# Fitting a nanobody to the strands and loops of MoaE

The surface this nanobody covers is a patch of β-strands and loops, with a little helix at one side, where greasy side chains mix with polar and acidic ones. It belongs to MoaE, a molybdenum cofactor biosynthesis protein from Methanococcales.

Target sequence: MKVYSNYQEFKDTVERLIDKYKGEMGCYVSITGYVRNYDIVDGKKVPSEGIVVNDMSKEIENILEDALERFDIIDVVVYHNIGCLKVGDIITSIYVFARHRKEAFLACQYIIDEIKKYH

Starting nanobody: EVQLVESGGGLVQPGGSLTLSCAASGSTSTIAAMAWYRQAPGKKRELVAGIAVQGVPTYMDSVKGRFTISRDNAKNSVYLQMNSLRAEDTAVYYCAAATGPIGIFSYWGQGTLVTVSS

Each design mutates the best nanobody so far, the incumbent, and is compared with it. However plausible they look, the structures and binding effects are all computed, not measured. Numbering runs sequentially along each chain instead of following an antibody scheme, and mutations always belong to the binder. The starting nanobody has no reliably modelled position on MoaE, so we cannot say what its residues touch.

## A32R + I104R

Arginines replace a small alanine in CDR1 and a hydrophobic isoleucine in CDR3. Given this pair, the binder is predicted to bind no differently, and the start remains the incumbent.

R104 forms a salt bridge with target D39, while R32 only grazes target N54. The charge pairing looks sensible, but the contacts do not explain why no gain follows.

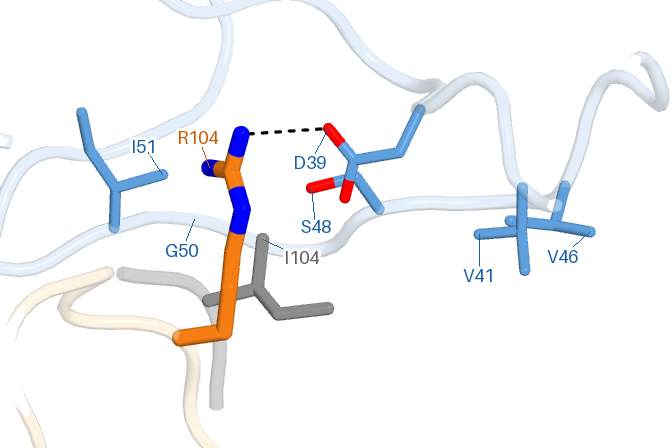
I104R near target D39, V46 and S48, with the old side chain in gray, the new one in orange and target residues in blue. Only one of the repeated predictions is pictured each time, with dashes for its possible hydrogen bonds; only those that persist from model to model count as bonds in the text.

## G50D + G103H

Two glycines acquire side chains, an aspartate in CDR2 and a histidine in CDR3. In the prediction, this appears to compromise binding, so both are dropped.

The model finds no dependable placement. Either site may need glycine's small size or flexibility.

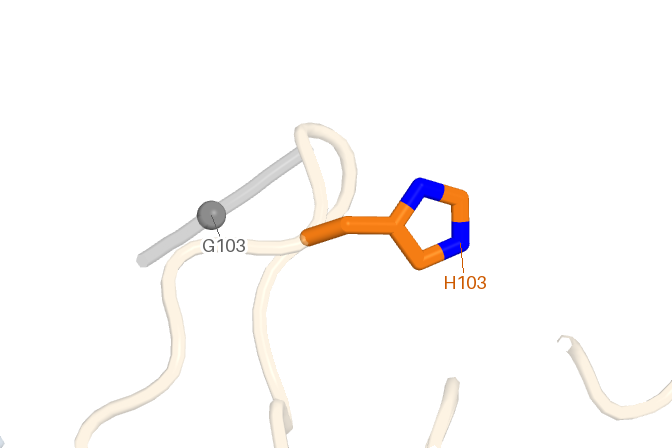
G103H, with the old binder laid onto the new pose and no target residue close enough to draw.

## I51N

A hydrophobic isoleucine in CDR2 becomes a polar asparagine. With I51N in place, predicted binding is about the same as for the incumbent, which stays.

The asparagine just brushes target C84, probably too lightly to matter.

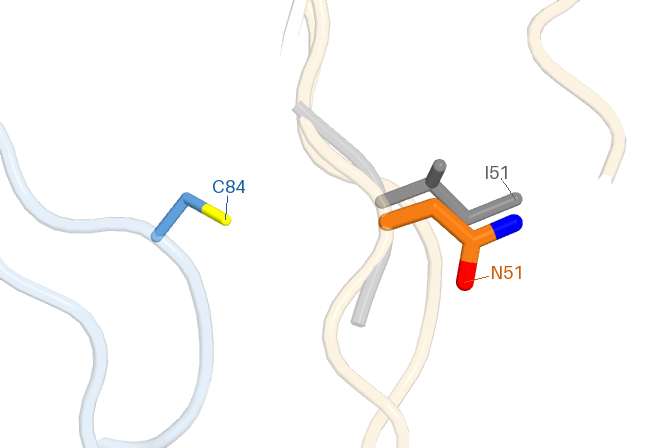
I51N beside target C84.

## G103I + F105Y

In CDR3, a glycine becomes a branched isoleucine and a phenylalanine gains a hydroxyl. A binder given both is expected to bind worse, and neither is kept.

Its position on the target is uncertain, so contacts cannot tell us which mutation is responsible.

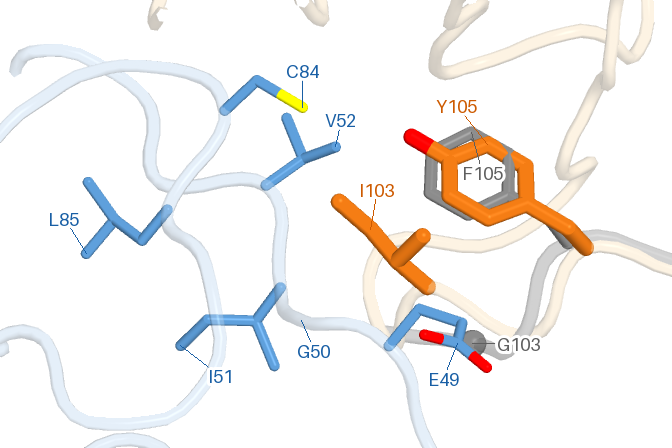
G103I + F105Y near target G50, I51, V52 and C84, with the old binder laid onto the new pose.

## A98I + P101T

This design enlarges an alanine in CDR3 and swaps the loop's rigid proline for threonine. The pair appears to weaken modelled binding and is set aside.

No trustworthy pose emerges. Crowding or a looser loop could be the cause, though both are guesses.

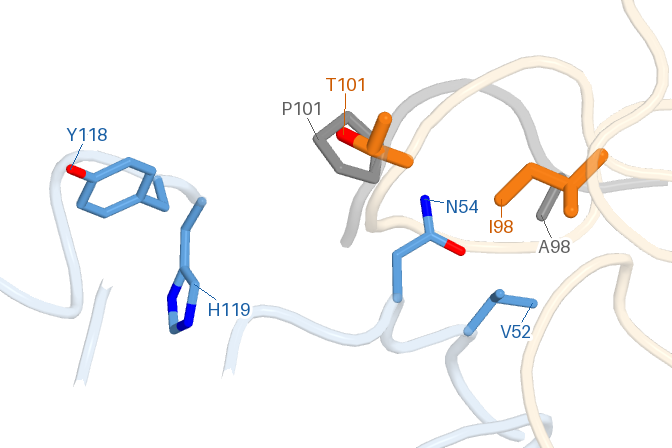
A98I + P101T near target V52, N54, Y118 and H119.

## I102V

A CDR3 isoleucine is trimmed by one carbon. With valine there, expected binding roughly matches the incumbent's, and the isoleucine stays.

That is unsurprising for so conservative a change, although the binder's placement remains unresolved.

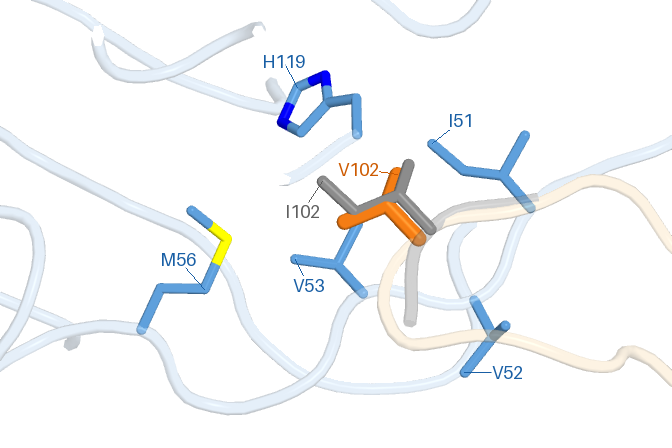
I102V among target I51, V53, M56 and H119.

## I104R + F105Y

Neighboring hydrophobic residues in CDR3 become arginine and tyrosine. Given these, the nanobody is predicted to bind much as before, so the start holds its place.

The pose is too uncertain to show whether both mutations are neutral or their effects cancel.

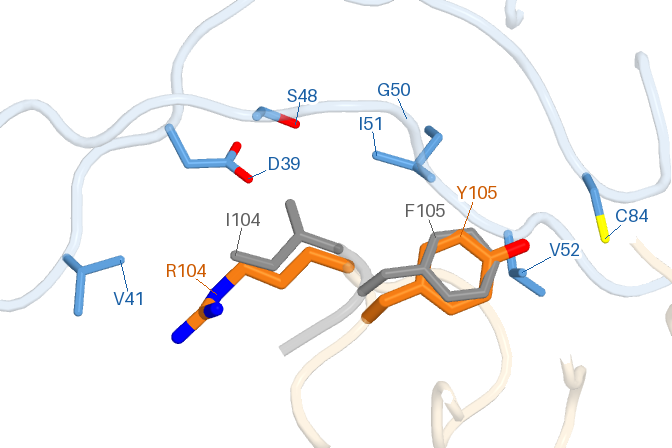
I104R + F105Y near target D39, S48, I51 and C84.

## A52T + I104R

Here the CDR3 arginine comes with an alanine-to-threonine change in CDR2. The pair appears to boost modelled binding greatly, and this design becomes the incumbent.

The binder now has a credible pose. T52 rests against target G83, and R104 lies along target V46 and S48. Threonine may fill the space beside a glycine, while arginine's long chain offers packing near an acidic region. Since I104R brings no gain with its earlier partners, T52 plausibly matters, but it is never tested alone.

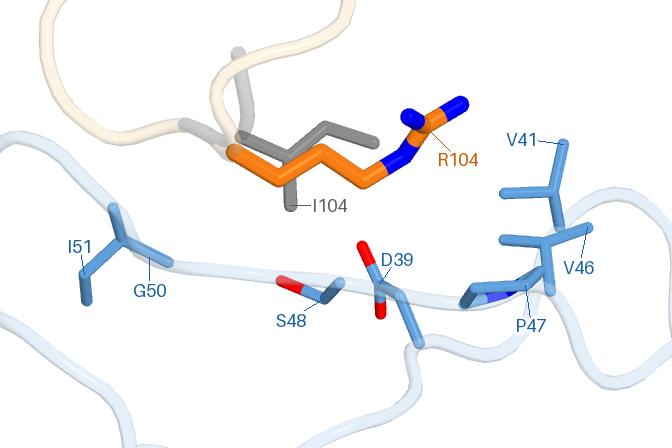
I104R near target D39, V46, P47 and S48.

## R104W + F105Y

In the incumbent's CDR3, R104 leans on target V46 and S48. F105 nestles against target G50, I51 and C84, and its backbone hydrogen-bonds to that of target G50. With tryptophan and tyrosine in their places, predicted binding is far weaker, so neither is carried forward.

The well-defined pose disappears. A bulky indole may not fit where a flexible arginine does, and the tyrosine hydroxyl may add a penalty of its own.

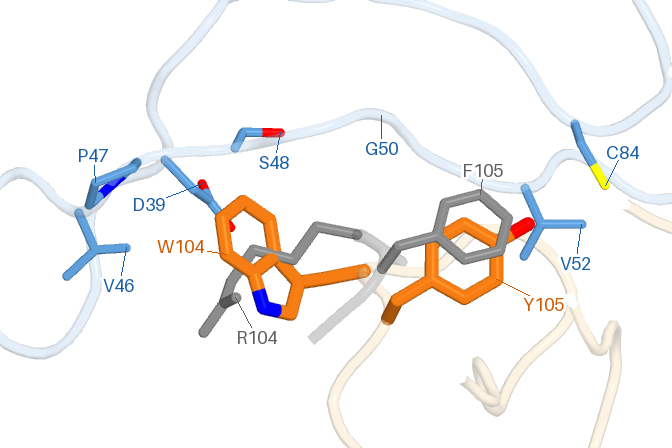
R104W + F105Y near target D39, V46, S48, G50 and C84.

## G100R

G100, in CDR3, makes only glancing contact with target V52 and N54. If the binder is given arginine here, it is predicted to bind better, and G100R joins the incumbent.

R100 hydrogen-bonds to the backbone of target K117 and H119 and packs against the latter. Elsewhere, binder A32 and T52 gain contact with target N54, and binder Q54 with target D55. Binder Y37 and F105 lose hydrogen bonds, and R104 leaves target S48. The added reach probably helps, though the wider rearrangement may contribute too.

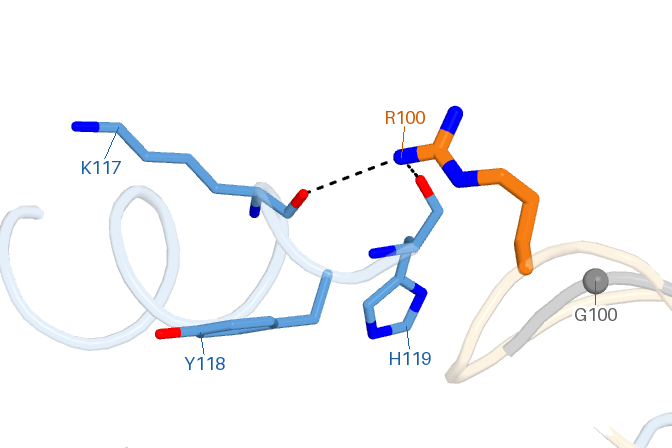
G100R beside target K117, Y118 and H119.

## A33G + P101Y

A33 in CDR1 sits against target V52. P101 in CDR3 hydrogen-bonds through its backbone to target N54 and touches target M56 and Y118. Changing them to glycine and tyrosine appears to boost computed binding by a large margin, and both are kept.

Y101 preserves those bonds, packs against target N54 and D55, and hydrogen-bonds to the backbone of target D55. G33 hardly reaches target V52, but binder T52 now settles onto target V52 and G83. Binder Y37 regains its bond to target E49, while R100 lets go of target H119. Losing a methyl may let the nanobody seat differently, and tyrosine may suit this polar stretch, but the credit cannot be divided.

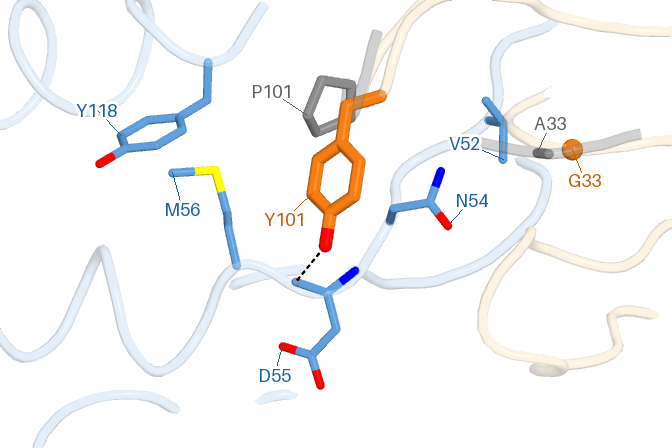
A33G + P101Y near target V52, N54, D55 and M56.

## G103I

G103 in CDR3 pairs backbone to backbone with target V52. With isoleucine in its place, modelled binding is weaker than for the incumbent, so glycine stays.

I103 keeps that bond and adds packing against target I51, but binder V53 and Y101 lose their hydrogen bonds to target N54. A side chain here probably pushes the loop out of alignment, which would also fit both earlier designs that replace this glycine.

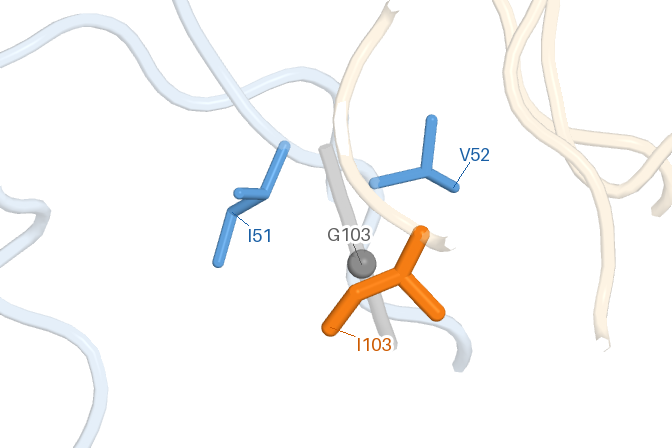
G103I beside target I51 and V52.

## F105Y

F105 now contacts target G50, I51, V52 and C84, with a backbone hydrogen bond to the first of these. Given tyrosine here and no other change, the binder is expected to bind worse, and phenylalanine is retained.

Y105 still covers target G50, I51 and V52, but loses the backbone bond and the contact with target C84. This largely nonpolar spot seems to accommodate a hydroxyl poorly.

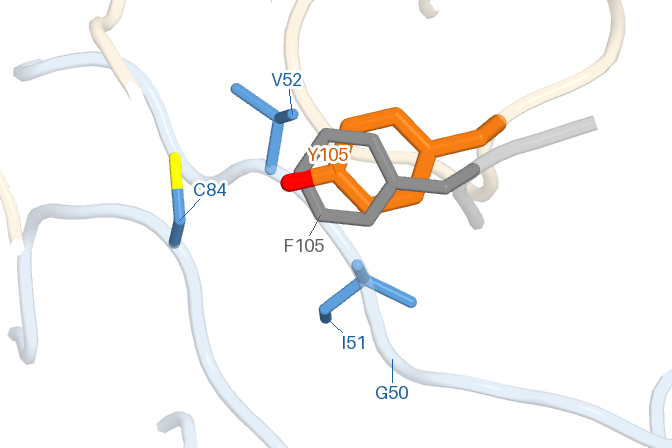
F105Y among target G50, I51, V52 and C84.

## Y101N + F105V

Two CDR3 rings give way to smaller side chains: Y101, which lies on target N54 and D55, and F105, which covers the patch around target I51 and C84. In the prediction, this appears to compromise binding severely, and the incumbent stands.

N101 has no lasting contact with the target, and V105 keeps only the backbone bond to target G50. Binder V53 and R104 also lose their holds on target N54 and V46, respectively. Shrinking both residues probably removes the packing that steadies the loop.

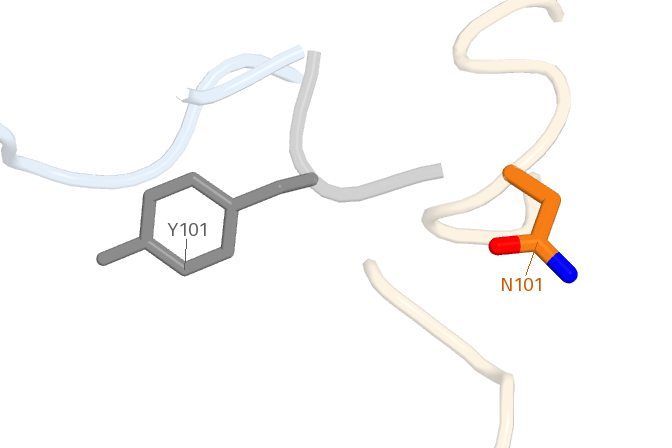
Y101N, with the old binder laid onto the new pose and no target residue near enough to show.

## V53I + Y101P

Binder V53 in CDR2, whose backbone bonds to target N54, grows to isoleucine. Y101, on target N54 and D55, returns to proline. With both in place, expected binding is about the same, so the incumbent is unchanged.

Both positions keep their backbone bonds to target N54. P101 packs against target M56, which binder I102 releases, and R100 regains a bond to target H119. Tyrosine thus seems replaceable, hinting that A33G contributes to the earlier gain, although V53I could be compensating.

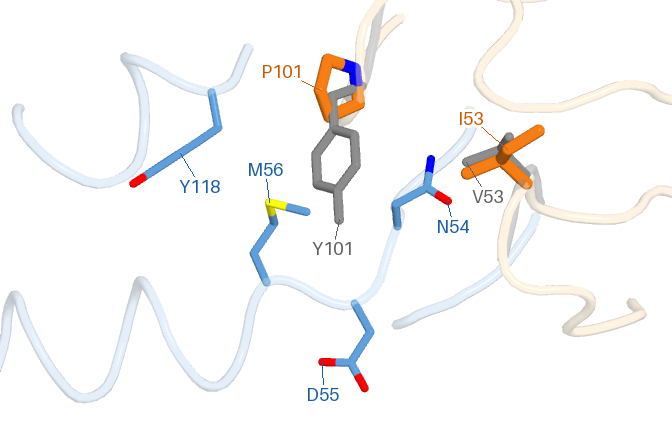
V53I + Y101P near target N54, D55, M56 and Y118.

## I102L

I102 in CDR3 is tucked against target V53, M56 and H119. If it becomes leucine, the binder is predicted to bind no differently, and the change is not adopted.

L102 touches target I51, V53 and H119, while Y101 stops packing against target D55. Together with the valine result, this suggests that the site accepts several aliphatic shapes.

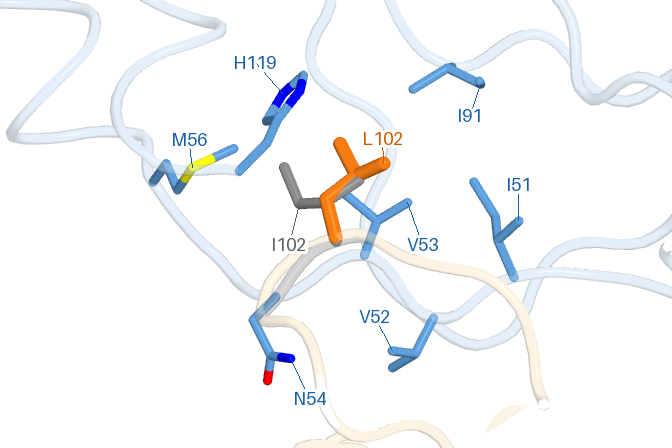
I102L among target I51, V53, M56 and H119.

## Y101E + I102G

Glutamate replaces the tyrosine on target N54 and D55, and glycine replaces the isoleucine against target V53, M56 and H119. The pair appears to weaken computed binding sharply and is discarded.

Neither new residue holds a stable contact, and binder V53 loses its bond to target N54. Glutamate may be repelled by target D55, while glycine leaves a hydrophobic surface uncovered. Either could account for the loss.

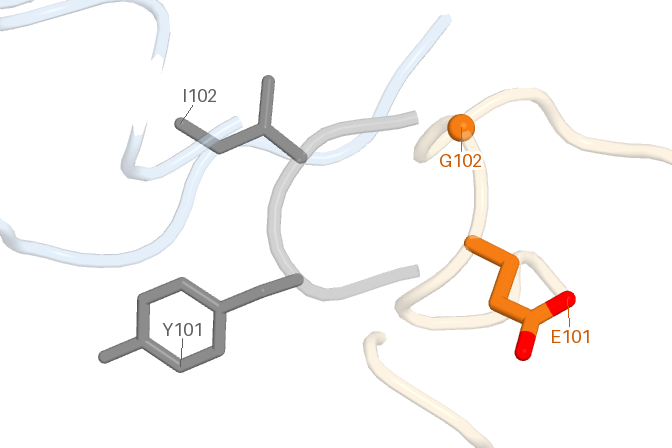
Y101E + I102G, with the old binder laid onto the new pose and no target residue within drawing distance.

## T52Q + Y101N

T52 in CDR2 rests on target V52 and G83, and Y101 on target N54 and D55. With glutamine and asparagine in their places, predicted binding is weaker than for the incumbent, which stays.

Q52 keeps target G83 but trades target V52 for N54. N101 retains its backbone bonds to target N54 yet loses target D55, and F105 slips off target V52. Poorer coverage of that valine is a plausible cause, though neither mutation is isolated.

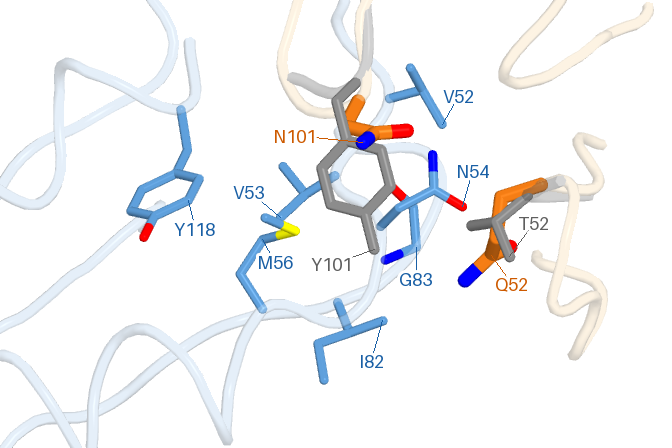
T52Q + Y101N near target V52, N54, M56 and G83.

## A33G + A52T + G100R + P101Y + I104R

The best design overall carries these five mutations. It is predicted to bind far better than the start, and its interface is modelled with confidence.

Final nanobody: EVQLVESGGGLVQPGGSLTLSCAASGSTSTIAGMAWYRQAPGKKRELVAGITVQGVPTYMDSVKGRFTISRDNAKNSVYLQMNSLRAEDTAVYYCAAATRYIGRFSYWGQGTLVTVSS

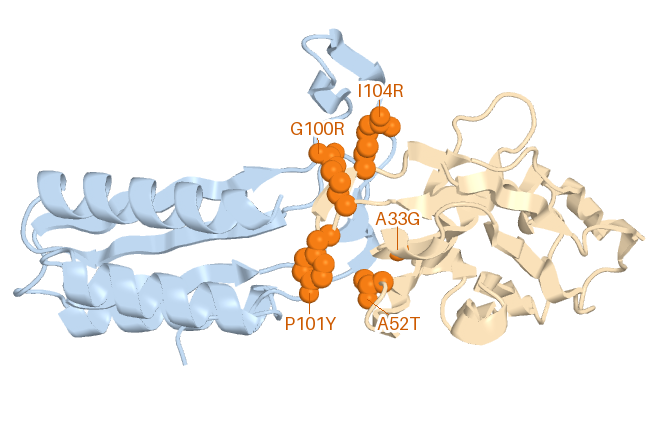
The whole final complex, with the target in pale blue, the binder in pale orange and side chains that differ from the start as orange spheres.

## What MoaE wants from a binder

The predictions favor a CDR3 that runs alongside the target's backbone, with binder Y101, G103 and F105 hydrogen-bonding to target N54, V52 and G50, respectively. They prefer glycine at 103, phenylalanine at 105 and an aliphatic residue such as isoleucine or leucine at 102. Position 101 works with tyrosine, or with proline alongside V53I. Arginines are favored at 100 and 104, and both form salt bridges with target D39 in the final model.

Outside CDR3, the favored binder has compact residues at 33 and 52, glycine and threonine, though each arrives with a partner mutation. Binder A32, V53 and Q54 add hydrogen bonds around target N54 and D55. The framework takes part too: Y37, R45 and W108 meet target E49, while L47 and T58 of CDR2 cover target C84.

The predictions argue against bulk at binder position 103 and a hydroxyl on the ring at 105. They also disfavor combinations that put a small polar or acidic residue at 101 while stripping packing from 102 or 105. On this surface, an extra side-chain contact seems a poor trade if it disturbs the backbone pairing.